Side-chain requirements of a minibinder against an enoyl-CoA hydratase/isomerase family protein

A surface that mixes nonpolar side chains with exposed backbone poses a problem of chemical matching: a binder must cover the hydrocarbon without depriving nearby polar groups of their hydrogen bonds. The site considered here, on an enoyl-CoA hydratase/isomerase family protein from a Chloroflexota bacterium, is of this kind. Its helices present aliphatic, aromatic and histidine side chains, and glycine-containing loops run alongside them. All complexes described are computed models, and the binding outcomes drawn from them are predictions rather than measurements.

Target sequence: MRTDFQNMLVEQDESVVTLTMNRPDVLNAINTLMLEELTEAVEAAAHNDAIRCVVLAGAGQAFGAGQDLTEFGSAHAGSQPLKVSEHLAKYHRLILGICHMPKPVIAAIQGVATGISLNIALAWMRRPGHWRSGWQTDPLAHIGSSKSLCTNR

Starting binder sequence: SEDERALPDKQIILADYINFLRQLIRYLRRNPDDPGRQNYIESIEYTRRQVRETRREIRELERRL

Predicted starting complex, target first:
Amino acid sequence: MRTDFQNMLVEQDESVVTLTMNRPDVLNAINTLMLEELTEAVEAAAHNDAIRCVVLAGAGQAFGAGQDLTEFGSAHAGSQPLKVSEHLAKYHRLILGICHMPKPVIAAIQGVATGISLNIALAWMRRPGHWRSGWQTDPLAHIGSSKSLCTNR
Amino acid sequence: SEDERALPDKQIILADYINFLRQLIRYLRRNPDDPGRQNYIESIEYTRRQVRETRREIRELERRL
């Protein structure tokens, strides 16, 4: 799995990978590059049989403040603004990739978690059949150990 | 079935569109002089169309299930 992301940290401990959003100075607001990096990592984890669980985390004081709305203004487009249709398609690819992952995707939430960041955090557990299967993880627990978040028999 | 799987997916997508629509409208109200104002307006219009289309798709799926 790639580990040289610009807006995300990747740490693997045995069969558990932790994907940490890493824009703490803006409360991990999700810009286009972070969205692409998260999607790449999630899809790589889905296809890697050595990975049995994915933990989503946020660096610093917050899990995530949601969409970086400044990307839709002139500041991000150079000569043209960001097209919302293309951006939302990338979001839906990520969300549905998490929802359909055949292994748990659990969030380690601290501080603020709102908007699309909260939707990302809850995406796997909200899928019917995942929530009540006897998991021993608390999906809203603070980060302690990635193994404690992914315990399943 | 595909319909049983597709319905929750469409519900998630609808909730995202509605939430994003509200955020765009709120942002534009708070930033009326943003030089990208026209792109926010176009994004609101697109997102409203997606809300309507997704609601229609959900109603069709519910009728089949």

The 65-residue minibinder meets the site with two helices. Its first helix extends from the target's H100 and P128, past H92 and L88, to L69, while the second lies against the target's F72, G73 and V84. Each variant is made from, and compared with, the best design so far, termed the template.

(1) The substitution D9->E, in the binder's first helix, is computed to be unfavorable. Aspartate rests against the target's L96 and hydrogen-bonds to H100. Glutamate preserves both interactions and adds packing against H100, so no lost contact explains the result. Its extra methylene may make the same hydrogen bond more costly in conformational freedom.

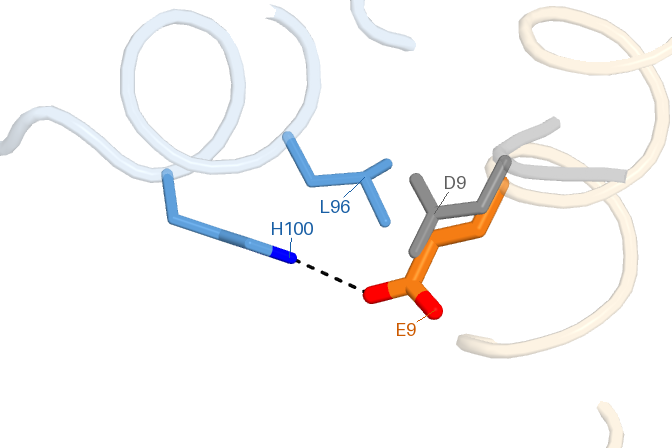
D9->E beside the target's L96 and H100, with the old side chain in gray, the new one in orange and target residues in blue. Throughout, dashed lines are the polar contacts of just the one model drawn; the text follows the consensus of the predictions, so the two can differ.

(2) R5->A scores about level with the template. Near the start of the first helix, the arginine hydrogen-bonds to the target's H100 but also brings its positive charge close to the target's R127. Alanine gives up the bond and only grazes R127. The loss of an attraction and the relief of a repulsion plausibly cancel.

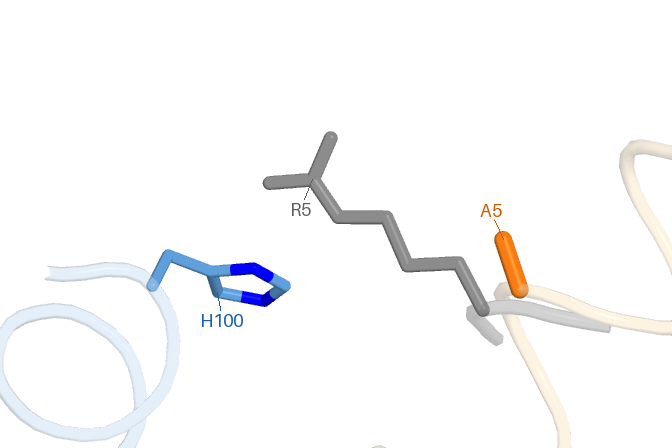
R5->A with the target's H100.

(3) Y27->F is predicted to leave the stability of the complex essentially unchanged. Either ring, projecting from the far end of the first helix, lies against the target's L69, and the binder's D16 gains contact with the target's Y91. The tyrosine hydroxyl appears dispensable, as expected for a contact with leucine. The template retains Y27.

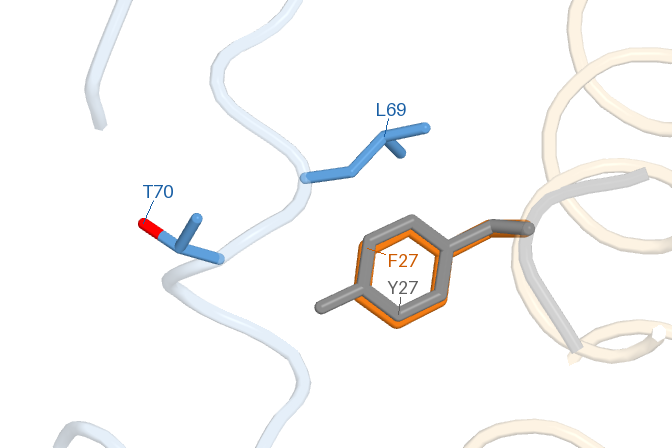
Y27->F with the target's L69 and T70.

(4) Together, Y17->Q and D34->N are predicted to stabilize the complex, and this variant becomes the template. In the first helix, tyrosine covers the target's L88 and H92, whereas glutamine touches only H92. Loop residue 34, which brushes the target's G73 as aspartate, has no persistent contact as asparagine. The surroundings also shift: the binder's I12, D16 and F20 gain the target's L96, Y91 and H87, respectively, while contacts with its P128 and V84 are lost. A smaller residue 17 may let the helix settle differently, but the two substitutions cannot be credited separately.

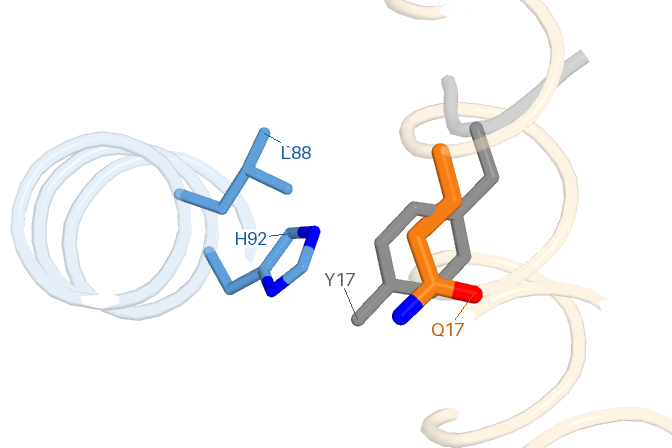
Y17->Q with the target's L88 and H92.

(5) With G36->K, in the loop between the binder's helices, the design scores below the template. Lysine packs against the target's G73, which glycine scarcely reaches, but the binder's N39 and E42 lose their hold on the target's Q80, including a backbone hydrogen bond. A side chain here may disturb the approach of the second helix.

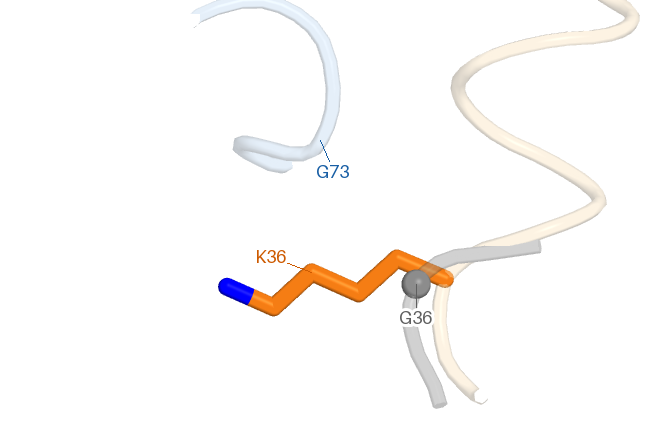
G36->K with the target's G73.

(6) The combination of Y27->H, N39->D and R49->H is computed to be strongly unfavorable. Histidine 27 still meets the target's L69, and residue 49 loses only a marginal contact with its P81. More changes at position 39 in the second helix, where asparagine hydrogen-bonds to the backbone of the target's G73 and engages Q80. Aspartate bonds to the S74 backbone instead and releases Q80, and the binder's Y40 also loses its bond to G73. A carboxylate cannot donate hydrogen bonds as an amide does, which may contribute, although no substitution is isolated here.

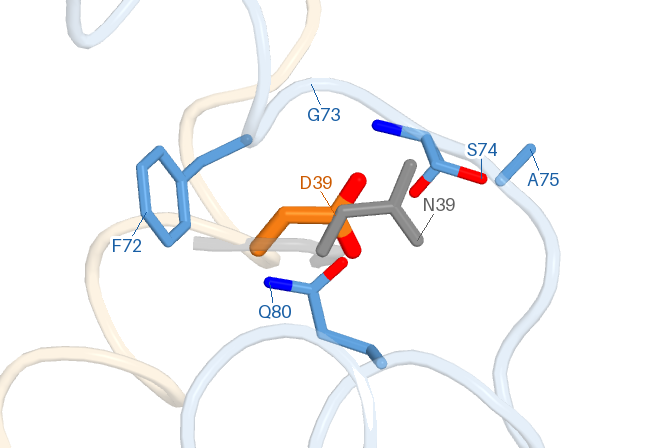
N39->D with the target's F72, G73, S74, A75 and Q80.

(7) A variant carrying F20->M, G36->Y and R49->H scores far below the template. F20, midway along the first helix, lies among the target's Q67, L69, F72, H87 and L88; the narrower methionine no longer reaches L69 or H87. Tyrosine 36 contacts the target's G73 and S74, but the binder's N39 loses its hydrogen bonds to G73 and Q80, much as lysine 36 loosened the hold on Q80. Histidine 49 has no lasting target contact. Poorer filling around position 20 and crowding at the loop are both plausible causes.

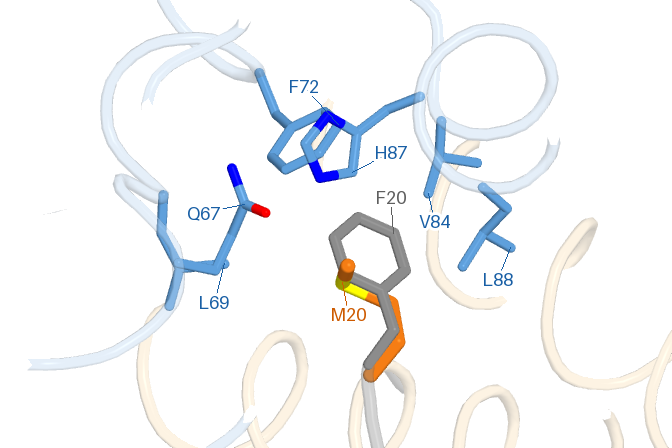
F20->M among the target's Q67, L69, F72, V84, H87 and L88.

(8) P8->R is computed to be roughly neutral and is not carried forward. In this template the proline, early in the first helix, makes no stable contact, while arginine reaches the target's P128. This peripheral contact seems to be worth little.

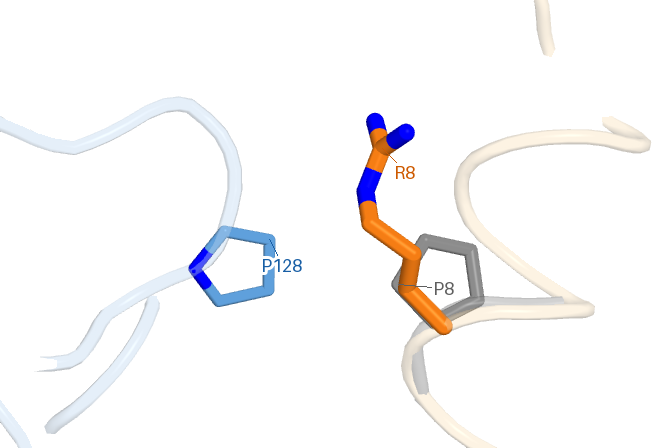
P8->R with the target's P128.

(9) Y46->M is predicted to destabilize the complex. From the second helix, tyrosine spans the target's P81, V84 and S85, and methionine retains only V84. The binder's I12, F20 and N39 also lose interactions with the target's L96, H87 and Q80, respectively. A broad ring probably covers this patch, and steadies the neighboring contacts, better than a flexible chain.

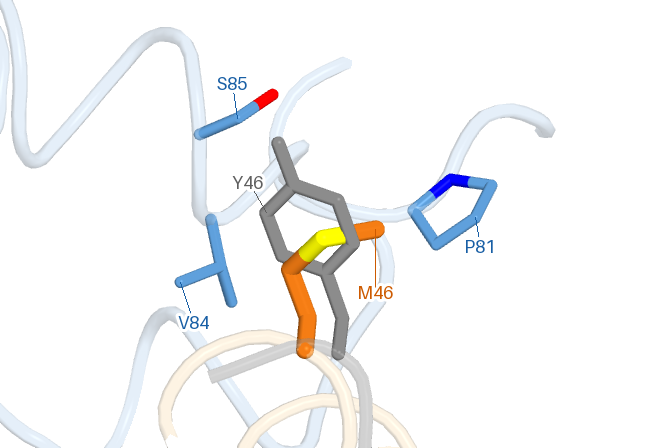
Y46->M with the target's P81, V84 and S85.

(10) On its own, S43->N is computed to be highly unfavorable. The serine, in the second helix, hydrogen-bonds to the target's Q80, whereas asparagine packs against V84 and bonds to its backbone. The binder's F20, L24 and N39 acquire new packing, but N39 and E42 disengage from the target's Q80. The larger side chain may force a poorer fit between helix and target, for which the added contacts do not compensate.

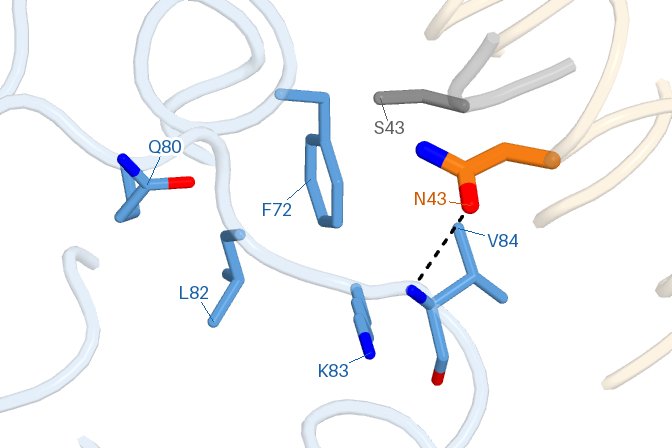
S43->N with the target's F72, Q80, L82, K83 and V84.

(11) I13->A, Y40->F and E42->A jointly score far below the template, and the variant cannot be placed on the target with confidence. In the template, I13 packs against the target's H92 and L96, Y40 lies on F72 and G73 and hydrogen-bonds to the L69 and G73 backbone, and E42 touches Q80. The substitutions remove nonpolar bulk from the first helix and a hydroxyl and carboxylate from the second. Without a reliable complex, the responsible change cannot be identified.

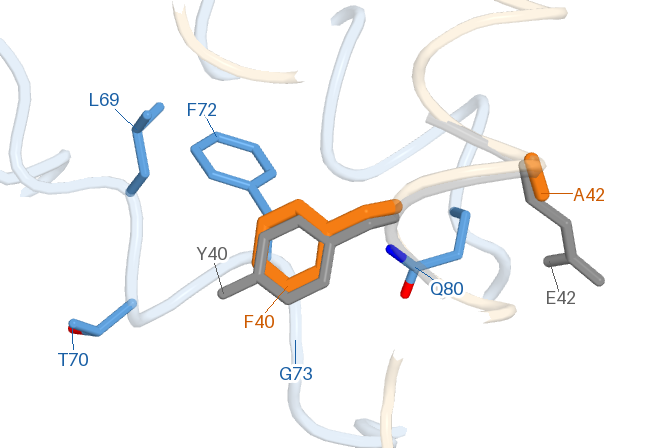
Y40->F and E42->A, laid onto the template's pose, with the target's L69, T70, F72, G73 and Q80.

(12) D16->N is computed to be favorable and enters the template. Aspartate, in the middle of the first helix, hydrogen-bonds to the target's Y91 and packs against Y91 and H92; asparagine instead contacts I95. The binder's N19 gains a hydrogen bond to the target's G115 backbone and P8 reaches P128, while the binder's I12 moves from L96 to C99 and N39 releases G73. Since the two side chains are nearly equal in size, the likely benefit is removal of a charge from partly nonpolar surroundings, where shedding its water is costly.

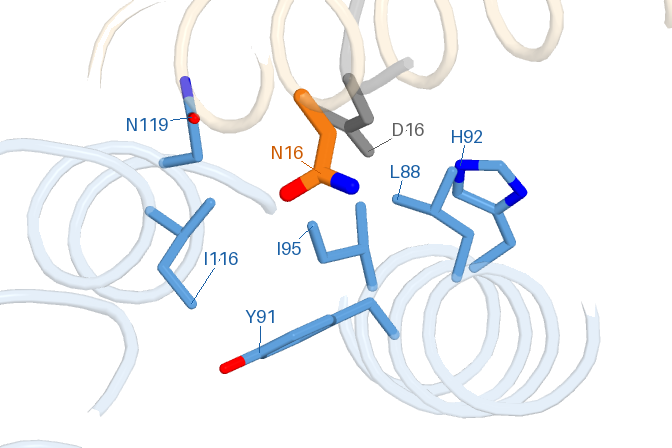
D16->N with the target's L88, Y91, H92, I95, I116 and N119.

(13) The pair A15->E and Q17->L scores about the same as the template and is not retained. Where alanine hardly contacts the target's N119, residue 15 now forms a backbone hydrogen bond with it and a salt bridge with R126. Leucine 17 adds the target's L88 to the existing H92 contact. However, the binder's N19 and Q23 lose interactions with the target's G115, and N19 no longer packs against N119. Gains and losses along the first helix appear to balance.

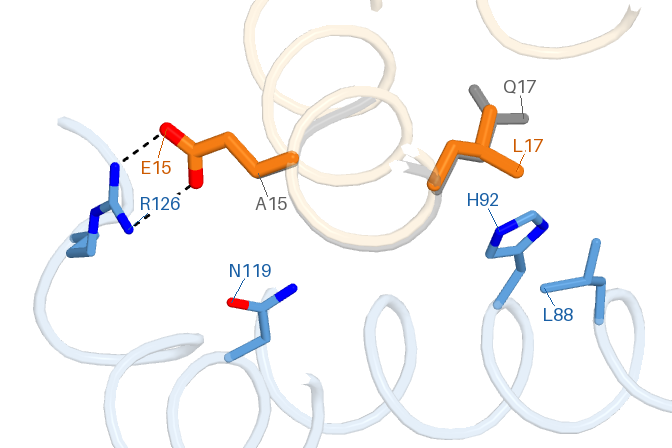
Q17->L and A15->E with the target's L88, H92, N119 and R126.

(14) I12->V, N39->Y and Y40->L are together predicted to have little effect, so the template stands. Valine preserves the packing of isoleucine against the target's I95 and C99. Asparagine 39 bonds to the backbone of the target's F72 and L82; tyrosine bonds to that of L82 and V84 and packs against F72, H76 and P81. Leucine 40 only skims the target's F72 and lacks the former tyrosine's hydrogen bonds. The new ring may compensate for the old one, or those bonds may contribute little.

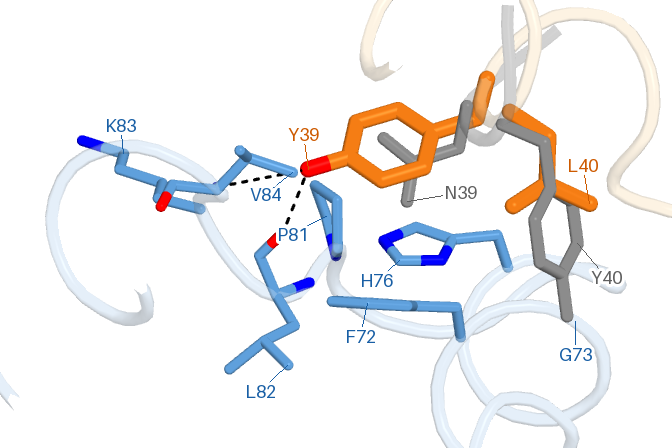
N39->Y and Y40->L with the target's F72, G73, H76, P81, L82, K83 and V84.

(15) R5->K with Q23->L is predicted to destabilize the complex severely. Residue 5 remains positive and only marginally in contact with the target's R127. Q23, in the first helix, hydrogen-bonds to the backbone of the target's A65, Q67 and I116 and packs against G66 and G115. Leucine can only pack, against Q67 and L69, and the binder's N19 loses its bond to G115 as well. As alanine was tolerated at position 5, the loss of the glutamine amide is the likelier cause.

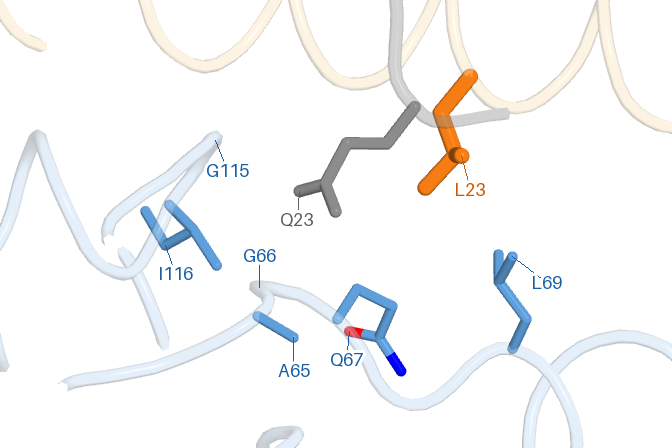
Q23->L with the target's A65, G66, Q67, L69, G115 and I116.

(16) Combining F20->W and S43->D gives a design that scores well below the template, a large setback. Phenylalanine here contacts the target's Q67, F72, V84, H87, L88, Y91 and I116; tryptophan, despite its size, loses V84 and I116. Aspartate 43 keeps the serine's contact with the target's V84 but not with F72. The binder's Q17 and N19 also withdraw from the target's H92 and N119. An oversized ring and a charge against nonpolar surface could each be responsible.

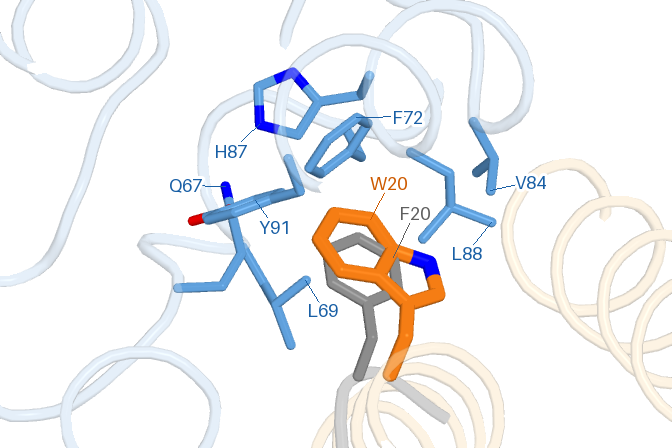
F20->W among the target's Q67, L69, F72, V84, H87, L88 and Y91.

(17) R5->E, N16->S and Y40->I are collectively predicted to stabilize the complex, and all pass into the template. Serine 16 exchanges the asparagine's contact with the target's I95 for a hydrogen bond to H92 and packing against I116 and N119. Isoleucine 40 keeps the target's F72 but gives up G73 and the bonds to target backbone. Glutamate 5 barely reaches the target's R127, although its charge is now complementary. Elsewhere, the binder's I12, A15 and L24 engage the target's R127, N119 and F72, respectively, while Q23 loses its bond to I116. A small neutral residue 16 may seat the helix more closely, but its share of the gain is unresolved.

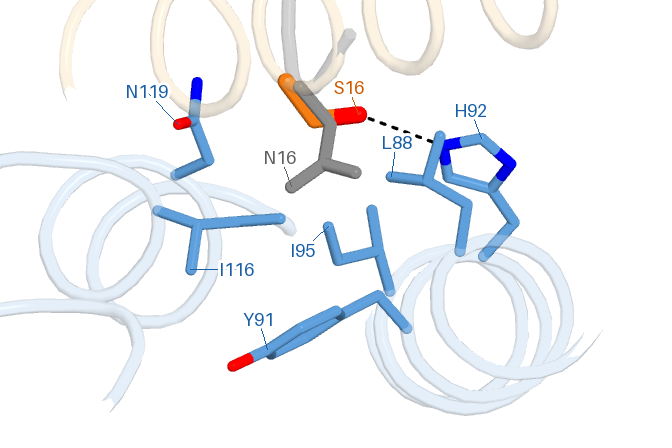
N16->S with the target's L88, Y91, H92, I95, I116 and N119.

(18) The double substitution I13->R and Q17->I is computed to be unfavorable. Arginine 13 keeps the isoleucine's contact with the target's H92 but loses L96, and isoleucine 17 fails to maintain the glutamine's contact with H92. The binder's Q23 regains its bond to the target's I116, and loop residues N34 and G36 engage G73. These gains apparently do not offset poorer coverage of the target helix.

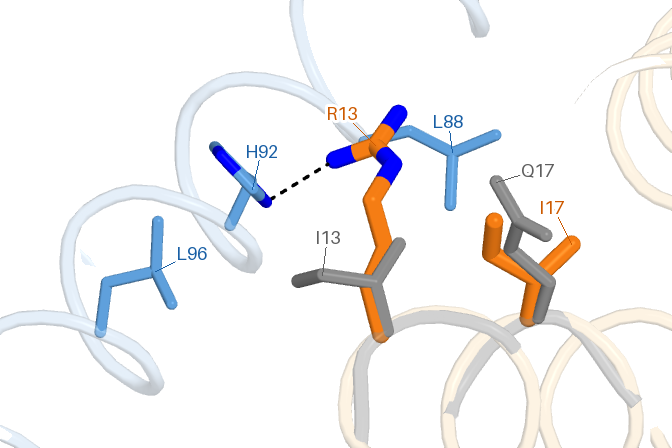
I13->R and Q17->I with the target's L88, H92 and L96.

(19) D9->E, N19->D and Y27->L, all in the first helix, score far below the template. Glutamate 9 retains the target's L96 and H100 but lacks the salt bridge that aspartate now makes with R127. Aspartate 19 still touches the target's G115 but loses the asparagine's hydrogen bonds to that backbone and to N119. Leucine 27 scarcely reaches the target's L69, and the binder's I12 and I13 lose packing around C99 and L96. D9->E was already unfavorable alone in an earlier template, and the other substitutions may add to the penalty.

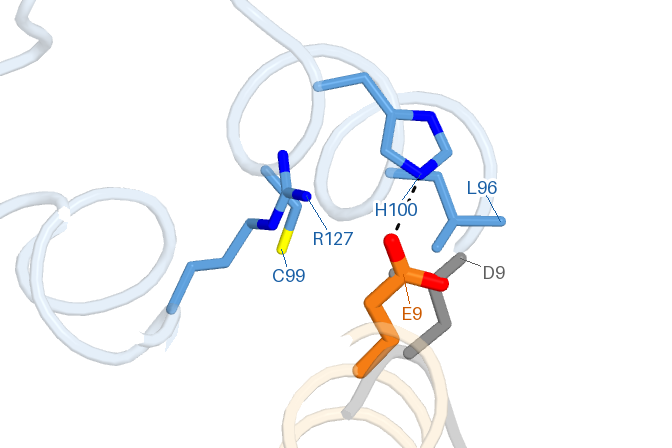
D9->E with the target's L96, C99, H100 and R127.

The best design is variant 17, which carries R5->E, D16->S, Y17->Q, D34->N and Y40->I relative to the start. It scores far above the starting design, and its interface is predicted with confidence.

Final binder sequence: SEDEEALPDKQIILASQINFLRQLIRYLRRNPDNPGRQNIIESIEYTRRQVRETRREIRELERRL

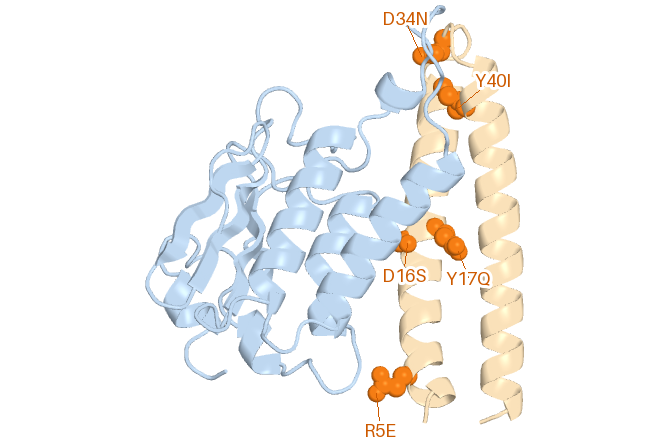
The final complex, with the target in pale blue, the binder in pale orange and side chains that differ from the start as orange spheres.

The predictions favor a nonpolar center bordered by well-placed polar groups. At the center, the binder's F20 fills the space among the target's F72, V84, L88, Y91 and I116, supported by L24 and an aromatic residue 27 against L69. Aliphatic residues at binder positions 12 and 13 cover the target's C99 and L96, and Y46 covers V84, S85 and L88. Among the polar positions, the models favor a short carboxylate at 9 for the target's H100 and R127, a small neutral residue at 16 near H92, and amides at 19 and 23 for N119 and the backbone around G115 and A65 to Q67. Binder positions 5, 8 and 40 appear more tolerant.

The clearest changes to avoid, each computed to be unfavorable alone, are glutamate at 9, lysine at 36, asparagine at 43 and methionine at 46; a negative charge at 16 also scores below its neutral counterpart. Resizing F20, replacing I13, removing the Q23 amide and placing aspartate at 19, 39 or 43 are disfavored with less certainty, because these changes occur only in combination.